The starting design was an 84-residue helical minibinder that laid its second and third helices across the β-strands of its target, a thioesterase domain-containing protein from Campylobacterales.

Target sequence: MTTQEIHFLKHIKAELIDYSEGFAVLAFDIEDLHKQHLGMVHGGAIATLADNAGWYAVRSLLSSEQSSVTIELKVNFLKPVAGEMLRAEARVVNRTKRTAFTVIELFCKDLLVAYATATFAINEERKLTQSVHSE

Starting binder: SGEELERLMRELRRAVEGARTEAEKAQALFLIHRGVNRFARSYGVEFPEIQERFGEIRRVAATDLRAALRVADAFLREVLRRNQ

Predicted starting complex, target first:
């Protein structure tokens, strides 16, 4: 499972750097495609990176029979983002059977530039249990 | 290449040696992981194998960031050897 296999992450050129139980690091090199007309990284690009980092952190705890979708994302934009790279560090803080709550910290180098929280709904895939109950 | 690996290691060493605060150390560790990921992937190493090494690198880095860099260097030299 890599960022090369997810079309949306490829579109923003995000790279999965680290992926372990309840934790993920995603990053992109800052390019013109990430920027608003004033030269700073667009809030939408920051939010997209945060959301995907949270998603991977949750994904790391799920079985192949489970999936998740974002139901809430809140991003605090703490500092203008410029420079060479933006990284997002996400961790699952709490998980129930149906939800996961994550915290995502975003850095330019060693500087915290954004802070996010996200909640994901966890769904069970039921394709195998779709058997007709014809007995 | 071996030359690319030596350039990467010089850059990472500078980051490691310059890291004083916990935030700077976290940035240095991030740079190690990114460098390892990019170099190993360029030689066709799949992400699961790289992730196993990240576990070791993280554990070592908790107490000795320079030692973590040596673990990364050893892994990447192995990657280079297997592709000769």
């Amino acid at each position: 499972m890599t960022t090369q296999e997810i079309h949306f992450l490829k579109h923003i050129k995000a790279e999965l750097i680290d992926y372990s139980e309840g934790f993920a690091v995603l990053a992109f090199d800052i390019e013109d495609l990430h920027k608003q007309h004033l030269g700073m990284v667009h809030g939408g690009a920051i939010a997209t990176l945060a959301d995907n980092a949270g998603w991977y952190a949750v994904r790391s705890l799920l079985s192949s029979e489970q999936s998740s979708v974002t139901i809430e994302l809140k991003v605090n934009f703490l500092k203008p983002v410029a420079g060479e790279m933006l990284r997002a560090e996400a961790r699952v803080v709490n998980r129930t059977k149906r939800t996961a709550f994550t915290v995502i910290e975003l850095f330019c180098k060693d500087l915290l530039v954004a802070y996010a929280t996200a909640t994901f709904a966890i769904n069970e895939e039921r394709k195998l249990t779709q058997s007709v109950h014809s007995e | 290449s071996g030359e690319e690996l030596e350039r990467l290691m010089r850059e990472l060493r500078r980051a490691v040696e310059g890291a004083r605060t916990e935030a700077e150390k976290a940035q240095a560790l991030f740079l190690i992981h990114r460098g390892v990921n990019r170099f190993a992937r360029s030689y066709g190493v799949e992400f699961p194998e790289i992730q196993e090494r990240f576990g070791e690198i993280r554990r070592v880095a908790a107490t000795d960031l320079r030692a973590a860099l040596r673990v990364a260097d050893a892994f990447l030299r192995e990657v280079l050897r297997r592709n000769q």

On the binder's second helix, F30 sat on a largely nonpolar target patch formed by I17, V25, A27, M85 and R87, while R34 and R38 paired with nearby acidic side chains. The third helix followed the target strand from L16 to S20, meeting it through binder residues F47, Q51, F54 and R58.

All structures and binding effects here were computed, and none should be taken as an experimental result. Each mutant was made from, and compared with, the best design so far, called the template. Edits always name binder residues.

The first mutant, R38Y, replaced an arginine that formed salt bridges with the target's E15 and D29. Predicted affinity fell. The tyrosine found no stable partner, and binder Q51 lost its hydrogen bond to target D18. Although the binder's R34 picked up E15, one cation probably could not serve this acidic pair as well as two.

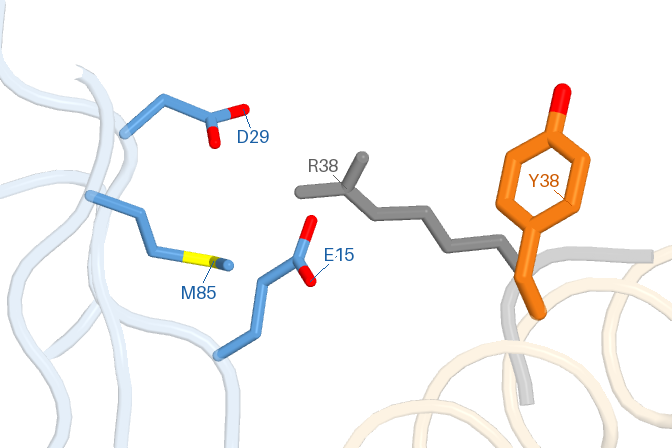
R38Y beside target E15, D29 and M85, with the old side chain gray, the new one orange and target residues blue, as in all the close-ups. Here and below, any dashes link polar atoms that lie close in one sampled model; a bond that most other predictions lack is treated as absent in the text.

F54W enlarged a third-helix ring that rested against target D18. This mutant was expected to be a weaker binder. The tryptophan only grazed D18, and despite new contacts from binder A23 and H33, R58 lost its salt bridge to that aspartate and F30 lost touch with target A27. The bulkier ring may have nudged its neighbours out of position.

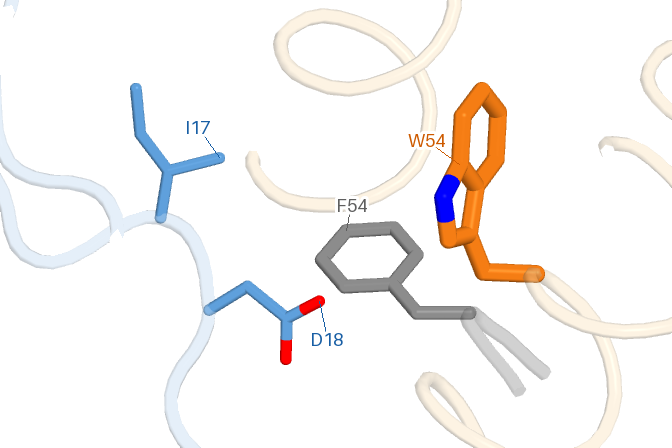
F54W with the target's I17 and D18.

A23Y/Q27H/F30Q changed three second-helix residues. A23 had brushed target D110, Q27 had hydrogen-bonded to target R87 and leaned on K109, and F30 had covered the nonpolar patch. Predicted affinity fell sharply, and the binder could no longer be placed reliably. A polar glutamine seems a poor cover for that patch, but the three effects could not be separated.

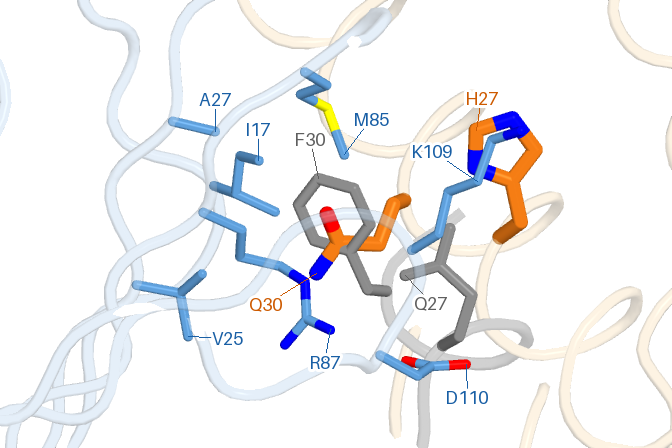
F30Q and Q27H among target residues including I17, V25, M85, R87 and K109.

In A26R, a long, charged side chain took over from a second-helix alanine that hardly reached target R87. Predicted affinity rose, and this became the template. The arginine formed salt bridges with the target's E89 and E105 and lay against F107. Reaching two unused carboxylates apparently outweighed the cost of approaching the target's positive R91.

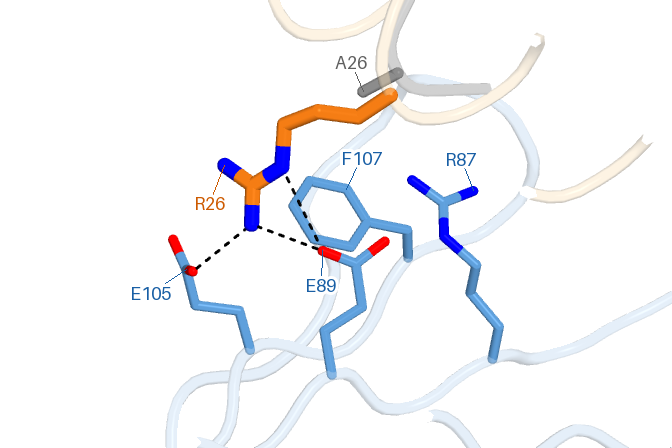
A26R with target R87, E89, E105 and F107.

Q51I altered a third-helix glutamine that touched target Y19 and hydrogen-bonded to its backbone. Predicted affinity held steady, so the glutamine stayed. Isoleucine kept the contact with Y19 but could not make the hydrogen bond, and binder F47 slipped off that tyrosine. Nonpolar contact may have made up the difference.

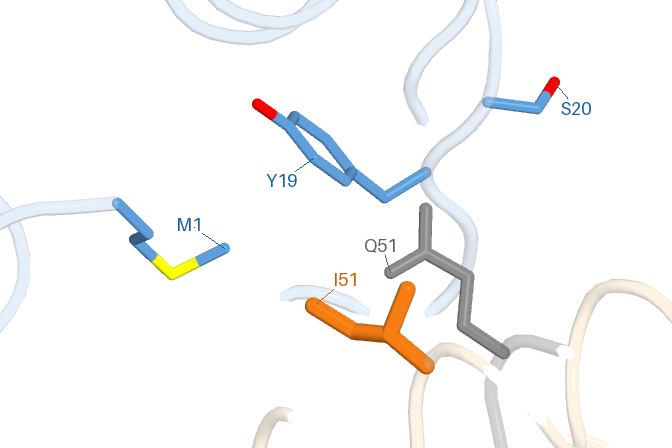
Q51I near the target's M1, Y19 and S20.

Next came Q27S/R34E/R58K. Besides Q27's contacts with target R87 and K109, it involved R34, which lay over target I17 and M85 while pairing with D29, and R58, which paired with target D18. The mutant was expected to be a far weaker binder, with no trustworthy docked arrangement. An acid facing D29 was a plausible cause, though this mutant alone could not show it.

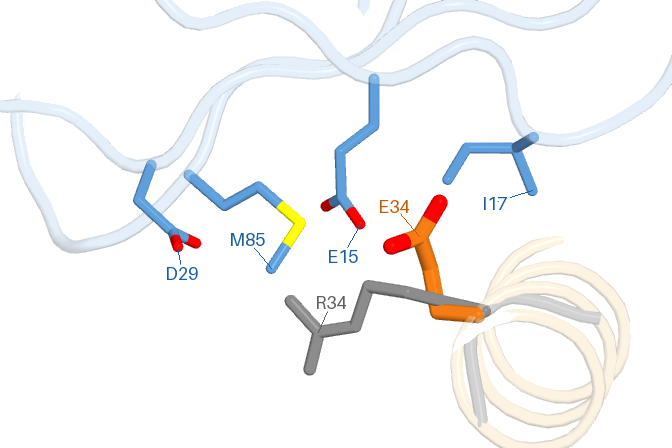
R34E with target E15, I17, D29 and M85, the mutant laid onto the earlier design's pose.

R58V put a short, branched side chain in place of the arginine bridging to target D18. Predicted affinity dropped steeply, and no convincing complex emerged. Valine has neither the reach nor the charge to pair with an aspartate, which suggests that this salt bridge helped anchor the third helix.

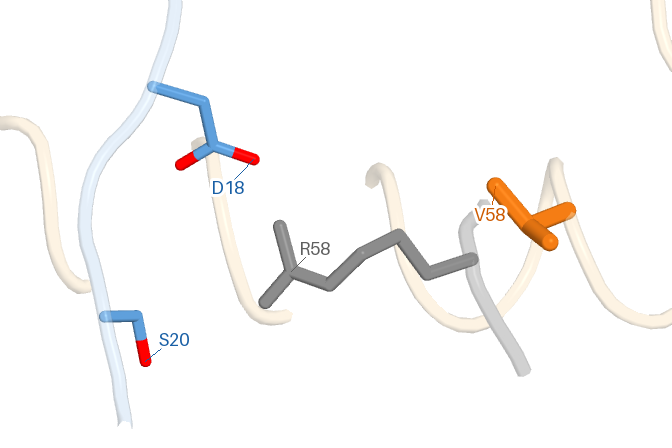
R58V facing target D18 and S20.

Q27N shortened by one carbon the side chain that hydrogen-bonded to target R87 and rested on K109. The result was expected to be a stronger binder and became the new template. Asparagine made the same contacts, so they did not explain the gain. Perhaps the shorter side chain gave up less flexibility on binding.

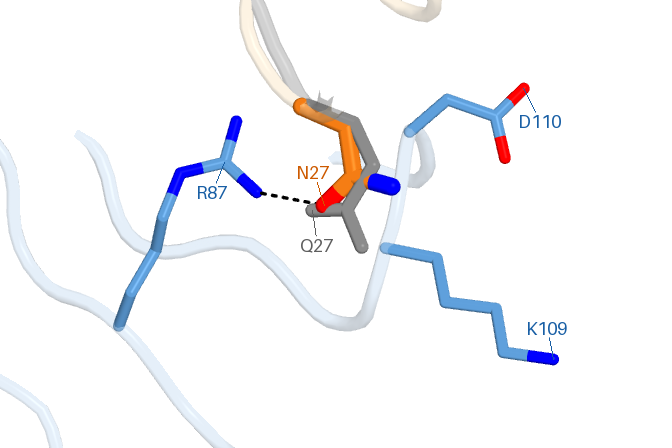
Q27N with the target's R87, K109 and D110.

R58K, now on its own, exchanged one cation for another where the arginine paired with target D18 and, in this template, hydrogen-bonded to S20. Predicted affinity rose again, and the lysine was carried forward. It kept both interactions, while binder H33 traded a hydrogen bond to target D18 for one to the I17 backbone and settled against both residues. The slimmer cation may have allowed a closer fit along this strand.

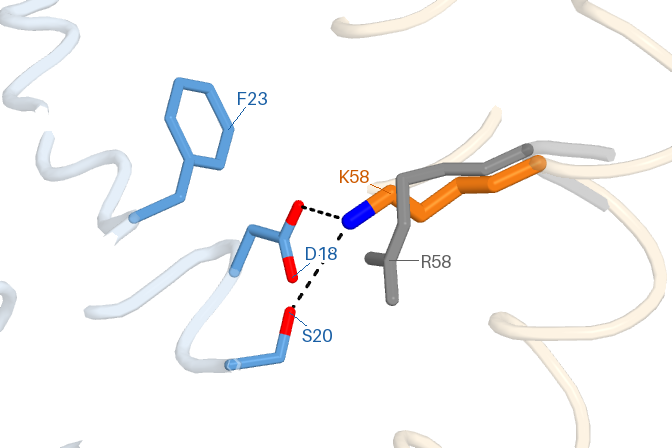
R58K beside target D18, S20 and F23.

E24K reversed the charge of a second-helix glutamate that touched the like-charged D110 in a target loop. Predicted affinity was essentially unchanged, and the edit was not kept. The lysine did form a salt bridge with D110, but at the rim of the interface, water probably screened both the old repulsion and the new attraction.

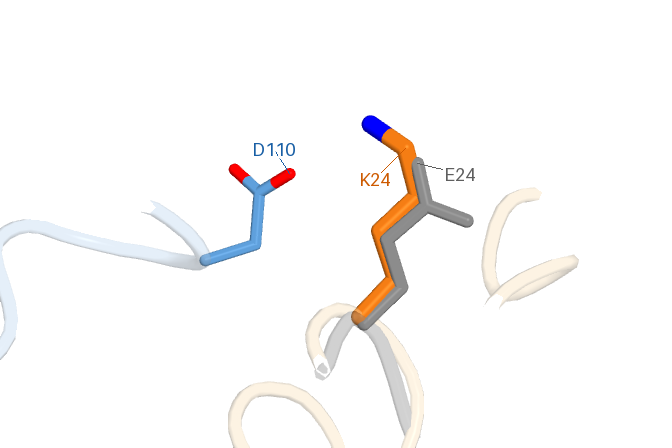
E24K next to target D110.

H33K replaced the histidine that lay against target I17 and D18 and hydrogen-bonded to the I17 backbone. The mutant was expected to bind about as well as the template, which stayed in place. Lysine touched both residues and swapped the hydrogen bond for a salt bridge with D18, seemingly an even trade. Binder F54 also regained contact with D18.

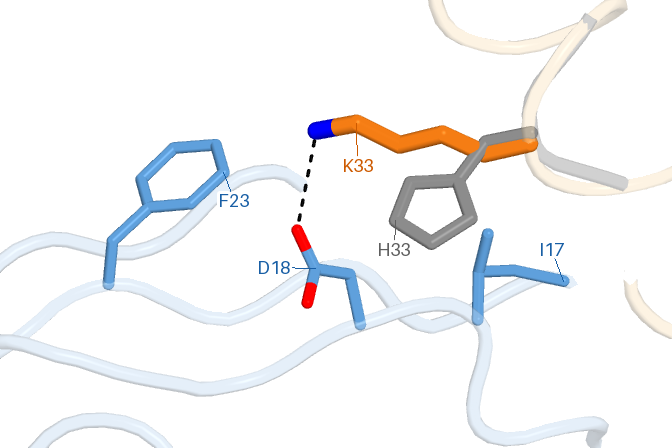
H33K with target I17, D18 and F23.

With R34K, the arginine covering target I17 and M85 and pairing with D29 became a lysine. Predicted affinity barely moved, and the template was retained. The lysine still covered the two nonpolar residues but made no salt bridge. That pairing looked dispensable, perhaps because binder R38 also engaged D29.

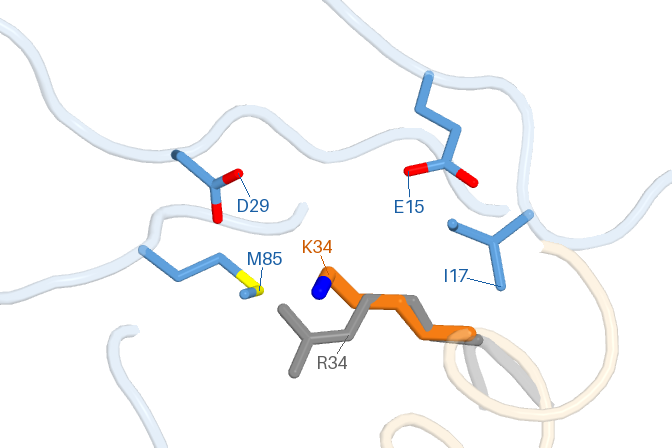
R34K among the target's E15, I17, D29 and M85.

R26Q/R38Q/F47S touched three separate parts of the interface: R26 at target E89, E105 and F107, R38 at target E15 and D29, and F47 on target L16 and Y19. Predicted affinity fell a long way. Q26 only skimmed target R87, Q38 managed a hydrogen bond to E15, and S47 had no lasting contact. Binder R34 picked up E15, while Q51 lost its bond to the Y19 backbone. The lost charge pairs and aromatic contact could all have contributed.

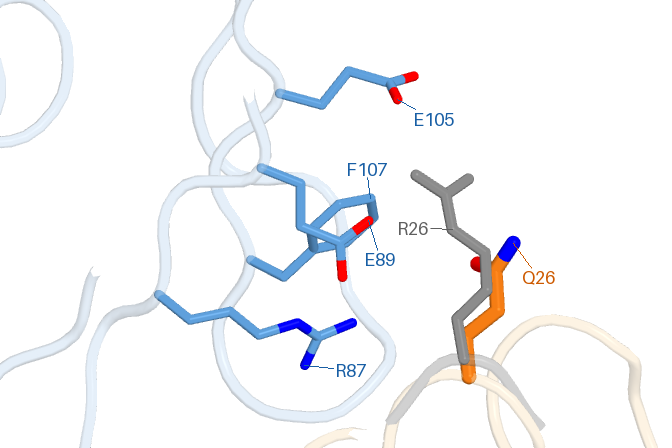
R26Q with target R87, E89, E105 and F107.

R34E was then tried alone, placing an acid where the arginine met target I17, M85 and D29. It was expected to be a much weaker binder, and its position on the target became uncertain. Since lysine had been tolerated without the salt bridge, repulsion from the target's D29 and E15 was the likelier problem. This edit could by itself have accounted for the result of Q27S/R34E/R58K.

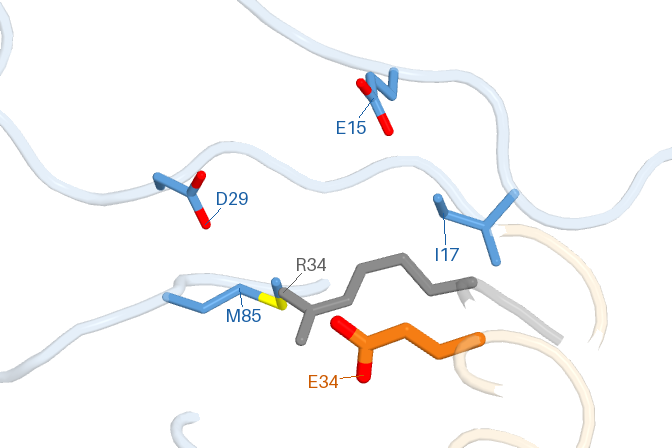
R34E near target E15, I17, D29 and M85.

N27E/F30W/R34V ran along the second helix, changing the asparagine at target R87 and K109, the phenylalanine on the nonpolar patch, and the arginine at target I17, M85 and D29. Predicted affinity fell heavily. Tryptophan touched the same residues as phenylalanine, but E27 lost the hydrogen bond to R87 and V34 kept only M85. Binder R26 also exchanged target E89 for D110. The helix may have shifted, though no single edit could be blamed.

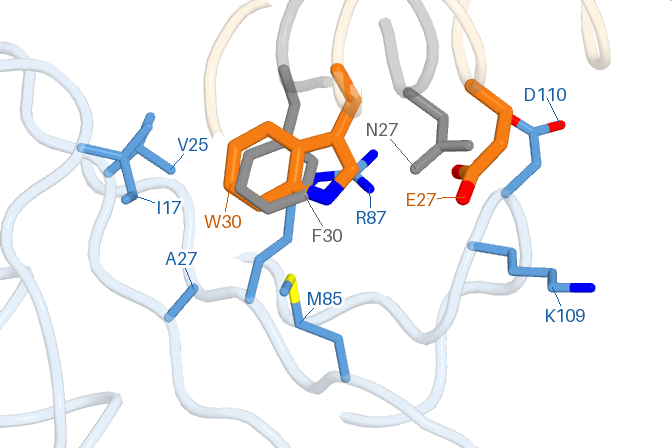
F30W and N27E with target residues including I17, V25, M85, R87 and K109.

R41D/Q51D/K58Y changed an arginine with no regular target partner, the glutamine bonded to the target's Y19 backbone, and the lysine holding target D18 and S20. This mutant was expected to be a far weaker binder, and no dependable pose was found. Adding two acids and removing two cations probably suited this acidic stretch of the target badly, though each edit's share was unknown.

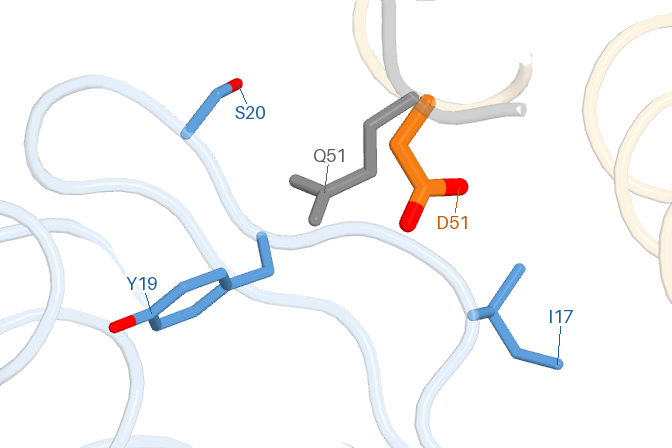
Q51D with target I17, Y19 and S20, the mutant laid onto the earlier design's pose.

E24R returned to the glutamate beside target D110, this time with arginine. There was no appreciable change in predicted affinity, and the glutamate remained. Like lysine, arginine formed a salt bridge with D110, reinforcing the impression that charge mattered little at this edge.

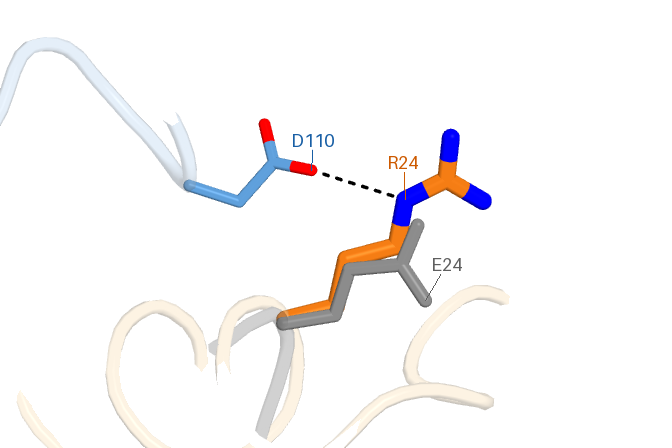
E24R beside the target's D110.

R66E reversed a charge on the fourth helix, at a residue with no consistent target contact. Predicted affinity stayed level, and the edit was left behind. The glutamate found no partner either, and was presumably too far from the target to matter.

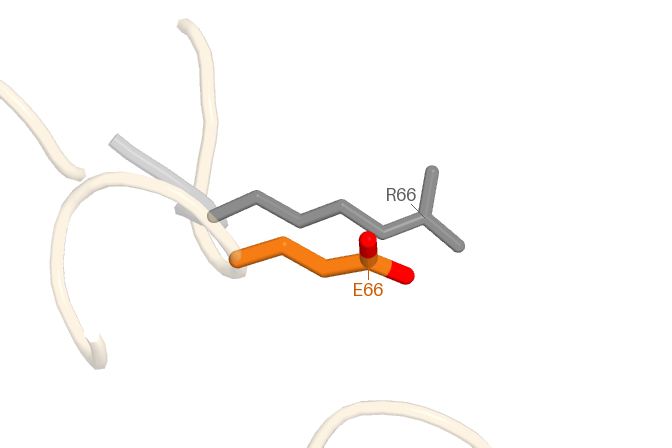
R66E, with no target residue close enough to be drawn.

H33K/R34K/F54I combined the lysines at 33, where histidine met target I17 and D18, and at 34, where arginine met I17, M85 and D29, with a change to F54, which had no steady contact in this template. Predicted affinity rose, and all three edits were kept. K33 paired with target D18, K34 covered I17 and M85, and I54 lightly touched I17 and D18. Binder N37, Q51 and K58 also gained contacts with I17 or D18. Neither lysine had helped alone, so a smaller residue at 54 may have let the helices settle closer, but F54I was never isolated and the gain could have needed the combination.

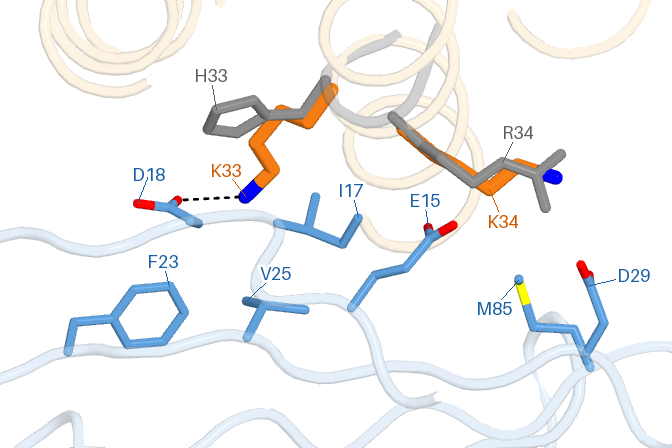
R34K and H33K with target residues including E15, I17, D18, D29 and M85.

That mutant was the best design overall. It carried A26R/Q27N/H33K/R34K/F54I/R58K, had a confidently modelled interface, and was expected to be a far stronger binder than the starting design.

Final binder: SGEELERLMRELRRAVEGARTEAEKRNALFLIKKGVNRFARSYGVEFPEIQERIGEIKRVAATDLRAALRVADAFLREVLRRNQ

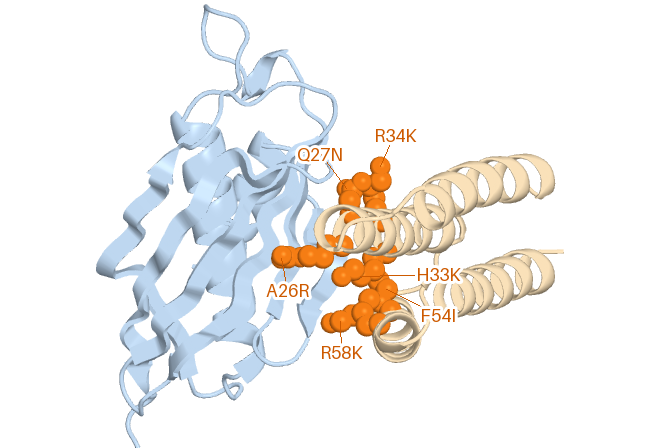
The whole final complex, with the target pale blue, the binder pale orange and the side chains that differ from the start as orange spheres.

Taken together, the predictions favored a nonpolar centre surrounded by cations that reach the target's acids. At the centre, binder F30 covered target I17, V25, A27, M85 and R87, although it was never edited alone. Around it, the favored residues were arginine at binder position 26 for target E89 and E105, arginine at 38 for E15 and D29, and lysine at 58 for D18 and S20. Position 34 accepted either arginine or lysine over target I17 and M85, and position 27 did best with a short amide facing target R87. Along the target's L16 to S20 strand, the best design used F47 for nonpolar contact, N37 and Q51 for backbone hydrogen bonds, and K33 with a modestly sized I54 near D18.

The predictions argued against an acid at binder position 34, against trading the cations at 38 and 58 for uncharged residues, and against extra bulk at 54. Reversing the charge at 24 or 66 brought no predicted benefit, even where it created a salt bridge.